# Tuning a helical minibinder against a Bacteriovorax carboxypeptidase regulatory-like domain protein

The starting design was a 66-residue minibinder that laid helices 1 and 3 across the strands of its target, a carboxypeptidase regulatory-like domain protein from Bacteriovorax sp. DB6_IX. All structures and binding effects described here were computed, not measured.

Target sequence, possibly a single domain of the protein: MFIALFTTSLLAAPIKGKLYAETKCLKEDTGQLFIAAKSKLIYQIELPPRGSFQVDLPAGEYRVSYIMKNGCSANQTITHKNKAQSMGLKVRK

Starting binder: QPKIPLSYAELVEFFLAGQDSDSPEFTREVIRLLENSYVSPGKEDWKEAFIKVLKERVKELEEAAQ

Predicted starting complex, target first:
Amino acid sequence: MFIALFTTSLLAAPIKGKLYAETKCLKEDTGQLFIAAKSKLIYQIELPPRGSFQVDLPAGEYRVSYIMKNGCSANQTITHKNKAQSMGLKVRK
Amino acid sequence: QPKIPLSYAELVEFFLAGQDSDSPEFTREVIRLLENSYVSPGKEDWKEAFIKVLKERVKELEEAAQ
Repeated sequence: MFIALFTTSLLAAPIKGKLYAETKCLKEDTGQLFIAAKSKLIYQIELPPRGSFQVDLPAGEYRVSYIMKNGCSANQTITHKNKAQSMGLKVRK
Repeated sequence: QPKIPLSYAELVEFFLAGQDSDSPEFTREVIRLLENSYVSPGKEDWKEAFIKVLKERVKELEEAAQ
């Protein structure tokens, strides 16, 4: 029947994220965003310190880390459900 | 003393393991490993940034135990 087809929509849902960087962090123009589960890298995305991202992930526990060469960083663990989710990371020294 | 060569991918893997640990002792061992490593010249700044983040992680873990 169609139960299996509708359960495919539960395999992943989007996470939309926004980086909010202190002005001192803007002396560099980019950094690296890492999204991992249990230390396993899933996404690595190059982003500016006030950039945005969107990724699709199944329900689970994730660590989202952003690091810049100048030492500015942000780090947050999240619990993701089977629905769209938004998050913000505060990038600071 | 010869330092351990690491690829950027290995550097990232060690960083993620150290950041995800709840053991300050384990995270300190990762820091020590990274301090005794070398990477290509274009990646040494990344290694230093990762070490800084891991040192803050150790501080967080020790403060949470208070």

In the middle of the interface, binder V12, L16 and F50 covered target F34, while binder F15, W46, F50 and V53 surrounded target I67. At one end, binder W46 also lay along target G31, Q32, M68 and K69, with binder D45 and A49 against that same lysine. At the other, binder L16 reached target A36 and L41, binder Q19 hydrogen-bonded to target S65, and binder D20 engaged target S39 and R63. Binder R57 sat near the like charge of target R63.

## Trial 1: D20N/D45Y/A49M

D20N/D45Y/A49M was predicted to be strongly deleterious relative to the starting design. Binder D20 had formed a hydrogen bond to target S39 and a salt bridge with R63, while binder D45 and A49 rested on target K69. The changes removed negative charge and added bulk, but the variant could not be placed reliably on the target, leaving the cause unresolved.

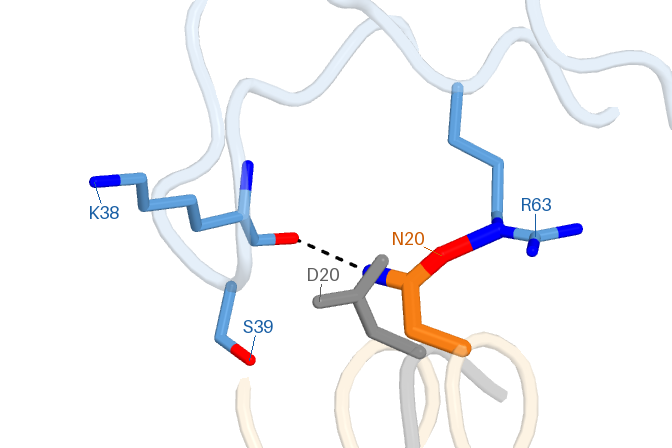
D20N beside target K38, S39 and R63, with the old side chain in gray, the new one in orange and target residues in blue. In every panel, a dashed line is a polar contact in that particular model; the text counts only contacts that most of the models share.

## Trial 2: Y8M/A49V

The Y8M/A49V variant was expected to be a much weaker binder. On helix 1, Y8 had grazed target Q32, F34 and Q44, whereas methionine brushed only Q44. On helix 3, V49 reached target I67 as well as K69. Binder D45 gained a salt bridge to target K69, but binder L16 lost target L41 and binder D20 lost its hydrogen bond to target S39. The branched valine may have shifted the fit, though it was not tested alone.

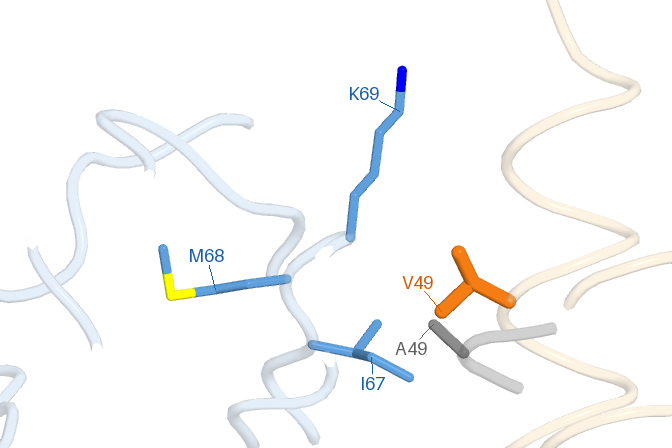
A49V with target I67, M68 and K69.

## Trial 3: A17Q/D20P/F50E

Combining A17Q/D20P/F50E was predicted to be highly deleterious, and no dependable bound arrangement emerged. Binder A17 had only skimmed target S39, so the other changes seem likelier causes: proline can distort a helix, and glutamate put a charge where binder F50 had covered the nonpolar target F34 and I67.

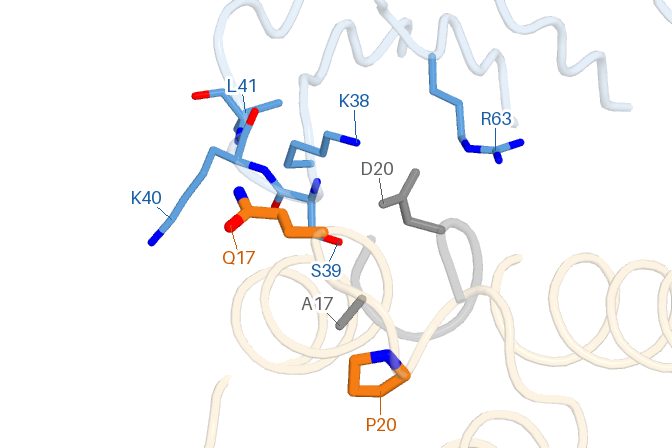
D20P and A17Q, with the variant superimposed on the earlier design's pose, near target K38, S39, K40, L41 and R63.

## Trial 4: F50W

On its own, F50W was predicted to be strongly deleterious. The helix 3 tryptophan still met target F34 and I67, but binder V53 lost target I67 and binder D20 lost its hydrogen bond to target S39. The larger ring probably fitted this central site only by displacing its neighbours.

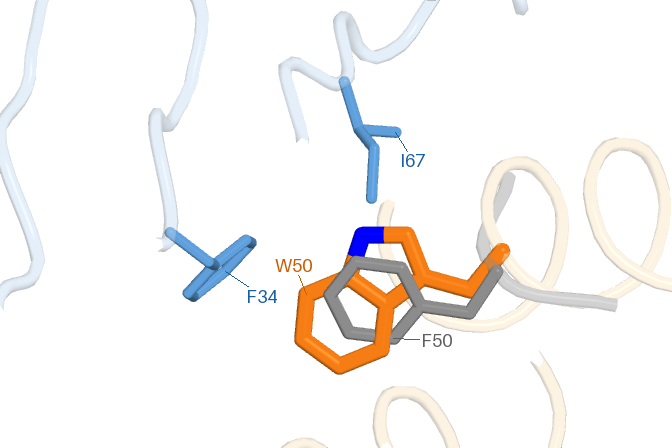
F50W against target F34 and I67.

## Trial 5: V12R/L16M/F50Y

With V12R/L16M/F50Y, the design was expected to be a far weaker binder. All three original side chains had touched target F34, and the variant had no convincing placement. Bringing a charge and a hydroxyl to that nonpolar ring may have been costly.

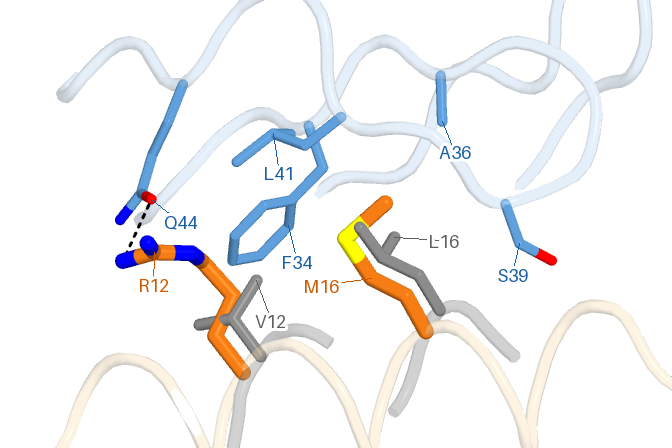
L16M and V12R with target F34, A36, S39, L41 and Q44.

## Trial 6: L16R/F50V

The pair L16R/F50V was predicted to be severely deleterious. Arginine replaced a leucine that had lain on target F34, A36 and L41, and valine offered less surface than phenylalanine for target F34 and I67. Either could plausibly spoil hydrophobic packing, but the complex was too uncertain to tell.

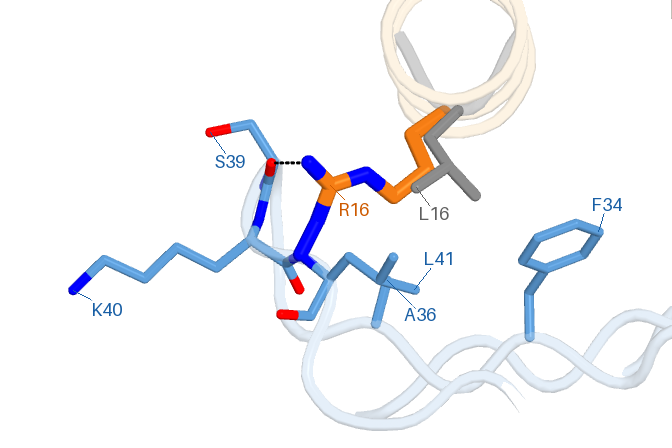
L16R among target F34, A36, S39, K40 and L41.

## Trial 7: V53Q

V53Q was predicted to be neutral, so the starting design remained the current lead. This helix 3 glutamine kept valine's contact with target I67 and added a hydrogen bond to target S73, while binder D20 settled against target K38 and S39. The new bond may only have repaid the cost of taking polar groups out of water.

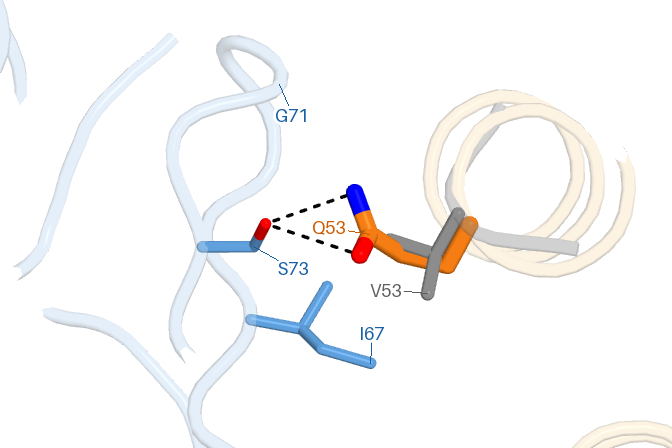
V53Q beside target I67, G71 and S73.

## Trial 8: A9P/R28K

The A9P/R28K variant was expected to be a stronger binder and became the current lead. Neither position 9 on helix 1 nor position 28 on helix 2 touched the target consistently, before or after. The contacts do not explain the gain, though an effect on the binder's own fold is conceivable.

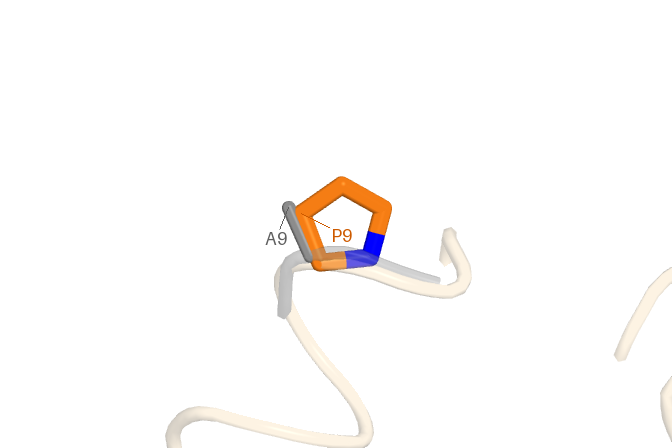
A9P, with no target residue near enough to draw.

## Trial 9: A17D/A49V/K52Q

Against the new lead, A17D/A49V/K52Q was predicted to be strongly deleterious. In that lead, K52 on helix 3 hydrogen-bonded to the backbone of target G71, a link the shorter glutamine lost. Binder D17 took over the hydrogen bond to target S39 from D20, V49 stayed on target K69, and W46 slipped off target G31. Both the lost backbone bond and A49V, shared with trial 2, are suspects.

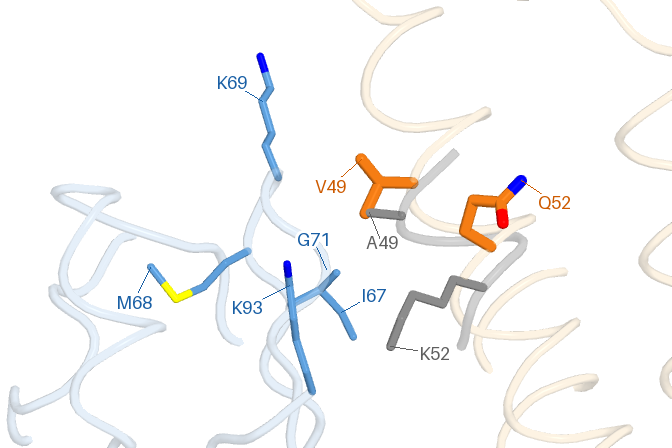
A49V and K52Q with target I67, M68, K69, G71 and K93.

## Trial 10: L16Y/A49I

L16Y/A49I was expected to give a much weaker binder. In the current lead, L16 nestled against target F34, S39 and L41, and A49 against target K69. Both replacements were bulkier, which suggests crowding, although no trustworthy complex was available to confirm it.

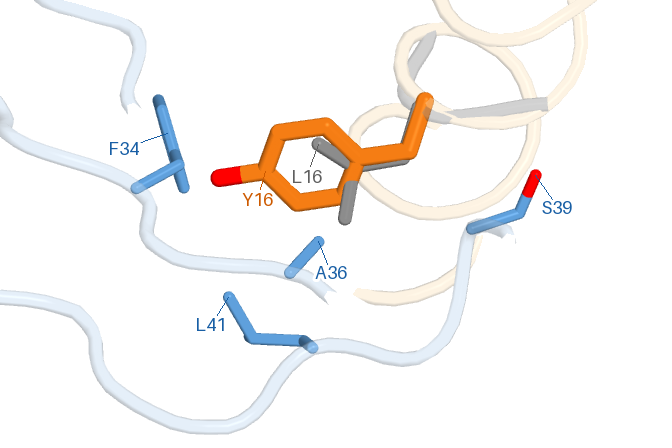
L16Y, with the variant overlaid on the earlier design's pose, near target F34, A36, S39 and L41.

## Trial 11: A17N/D20N/W46F

Together, A17N/D20N/W46F were predicted to be highly deleterious. They put amides near target S39, removed the charge paired with target R63, and shrank the ring lying along target G31, Q32 and I67 to K69. The variant's position on the target was uncertain, so no new contacts could explain the loss.

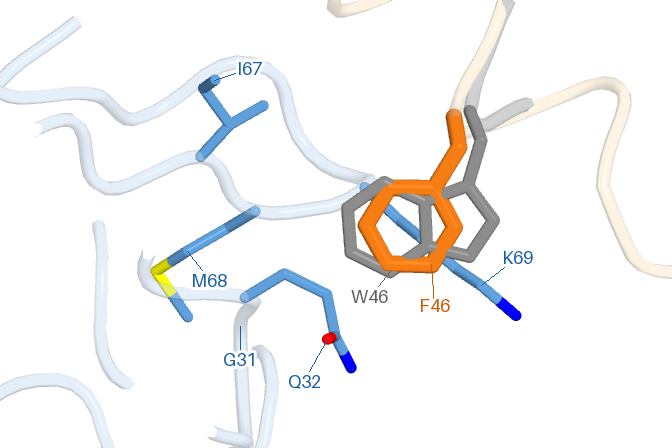
W46F with target G31, Q32, I67, M68 and K69.

## Trial 12: F15W

The single change F15W was predicted to be deleterious. On helix 1, phenylalanine had touched target I67, and tryptophan extended to target F34 and S65 too. Binder Q19 gained a backbone hydrogen bond to target R63 and binder A49 reached target I67, but binder K52 no longer rested against target G71. The larger ring may have made its extra contacts at the price of a poorer fit.

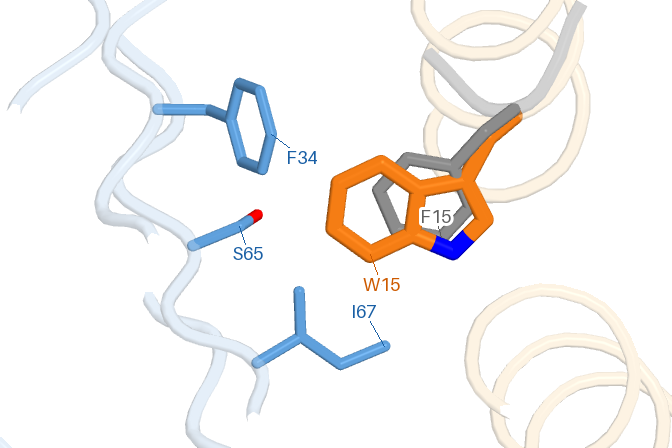
F15W against target F34, S65 and I67.

## Trial 13: L16N/D20Y/K52D

With L16N/D20Y/K52D, the design was expected to be a far weaker binder. Binder N16 kept target L41 but lost F34 and S39. Binder Y20 traded aspartate's polar bonds for packing against target A36, K38 and R63, and D52 let go of target G71. New contacts from binder F15 to target F34 and from binder E60 to target R63, the latter a salt bridge, apparently did not compensate.

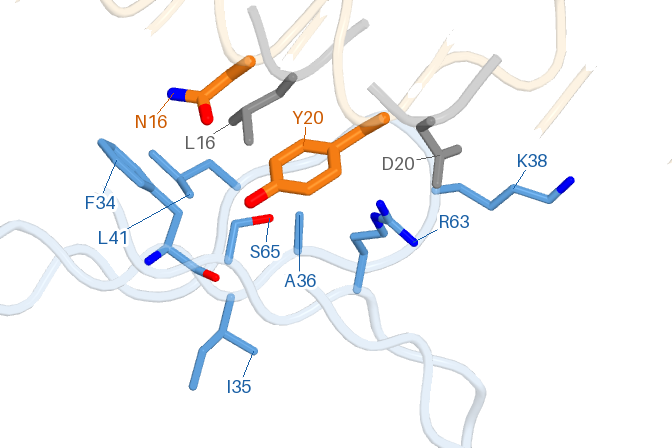
D20Y and L16N with target residues including F34, A36, K38, L41 and R63.

## Trial 14: K43A/V53H

K43A/V53H, both on helix 3, was predicted to be strongly deleterious. Position 43 had no lasting contact in either form. Binder V53 only brushed target I67 and S73 in this lead, whereas histidine pressed on both and hydrogen-bonded to S73. The neutral V53Q had made the same contacts, so they do not explain the drop. The rigid ring or the missing lysine might.

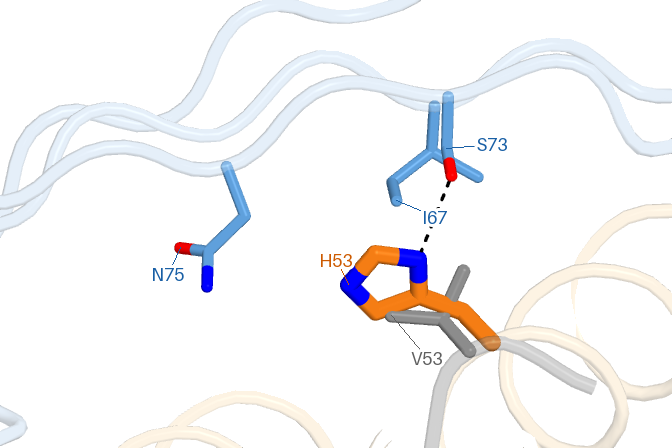
V53H beside target I67, S73 and N75.

## Trial 15: Q19R/D20S

The Q19R/D20S variant was expected to be a much weaker binder. Binder Q19 had lain against target R63 and hydrogen-bonded to S65, but arginine went to target S73 and N75 instead. Binder S20 touched target R63 without aspartate's polar bonds, and L16 lost target L41. The positive charge of target R63 may have steered the new arginine away.

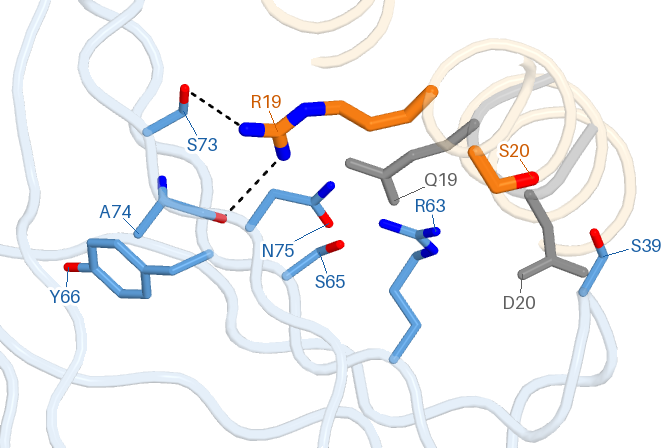
Q19R and D20S with target residues including S39, R63, S65, S73 and N75.

## Trial 16: W46Y

W46Y was predicted to be beneficial and joined A9P/R28K in the current lead. Tyrosine kept target Q32, I67, M68 and K69, giving up G31. Elsewhere, binder A49 left target K69, and binder D20 lost both its hydrogen bond to target S39 and its salt bridge with R63. These losses offer no clear reason for a gain. Perhaps a smaller ring with a polar tip suited this partly polar edge.

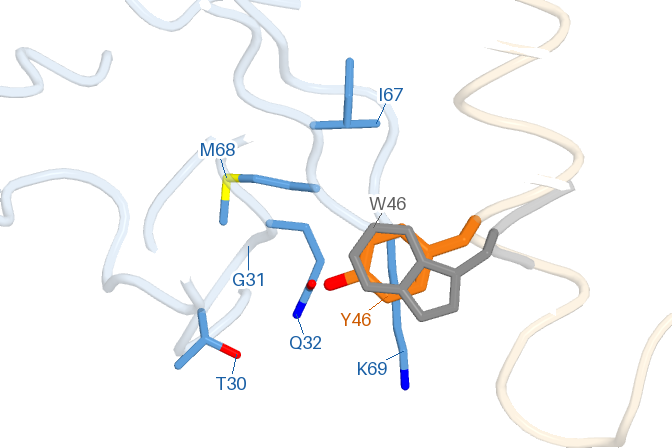
W46Y with target T30, G31, Q32, I67, M68 and K69.

## Trial 17: E13Q/D20A/G42D

E13Q/D20A/G42D was expected to give a stronger binder, and all three changes were carried forward. By now binder D20 merely leaned on target K38 and S39, and alanine did the same. Binder Q13 gained a light touch on target S39 and L41, while position 42 lost its faint contact with target K69. Helix-friendly alanine may have been a better choice than an aspartate without its salt bridge, but no change was isolated.

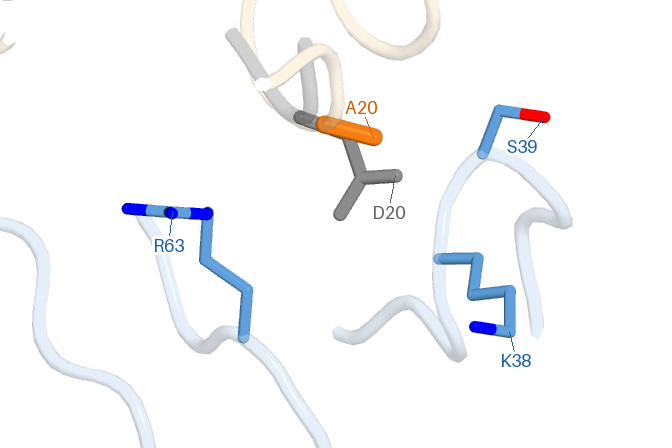
D20A beside target K38, S39 and R63.

## Trial 18: Y8H/Y46W/R57I

The combination Y8H/Y46W/R57I was predicted to be severely deleterious. Binder H8 lost tyrosine's glancing contacts with target Q32, F34 and Q44, while W46 touched the same residues as Y46. Binder I57 removed the like-charge pairing and lay against target R63 and N75, and binder F15, L16 and Q19 gained contacts with target F34. Much of that looked favorable, so the contacts explain little. Undoing W46Y probably contributed.

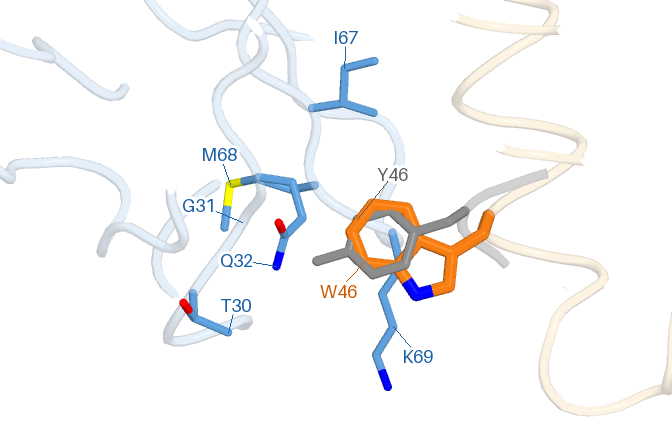
Y46W with target T30, G31, Q32, I67, M68 and K69.

## Trial 19: Y38I

Y38I was predicted to be neutral and was not kept. This binder loop position made no persistent contact with the target as either residue, which fits the lack of effect.

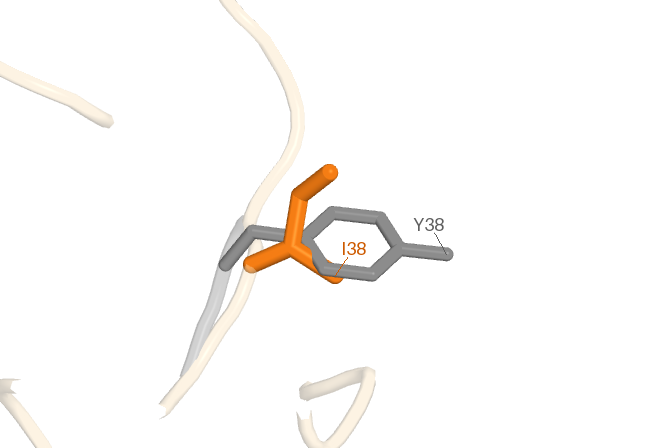
Y38I, with no target residue close enough to show.

## The final design

The best design was the lead from trial 17, carrying A9P/E13Q/D20A/R28K/G42D/W46Y. It was expected to be a much stronger binder than the start, and its interface was modelled with confidence.

Final binder: QPKIPLSYPELVQFFLAGQASDSPEFTKEVIRLLENSYVSPDKEDYKEAFIKVLKERVKELEEAAQ

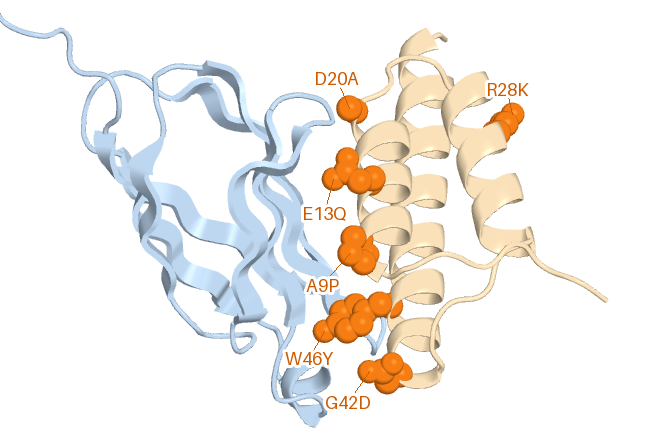
The whole final complex, with the target in pale blue, the binder in pale orange and side chains that differ from the start as orange spheres.

## What this target wants from a binder

The predictions favor a closely fitted hydrophobic centre: binder V12 on target F34, F15 on target I67, F50 spanning both, and L16 beside target S39 and L41. The clearest thing to avoid is extra bulk, since tryptophan alone was predicted to be deleterious at binder position 15 and strongly so at 50. Charged residues at 12, 16 and 50 also fared badly, though always alongside other changes.

Around that centre, the predictions favor tyrosine over tryptophan at binder position 46, against target Q32 and I67 to K69. They also support keeping binder Q19 for its hydrogen bond to target S65, K52 for the backbone of target G71, a small residue at 49 and tyrosine at 8, all on evidence from combined changes. Binder position 20 did not need its salt bridge, as alanine served in the best design.

Added contacts alone were a poor guide. Several variants gained hydrogen bonds or packing with no predicted benefit, while the improvements came from changes at the rim of the interface or away from it.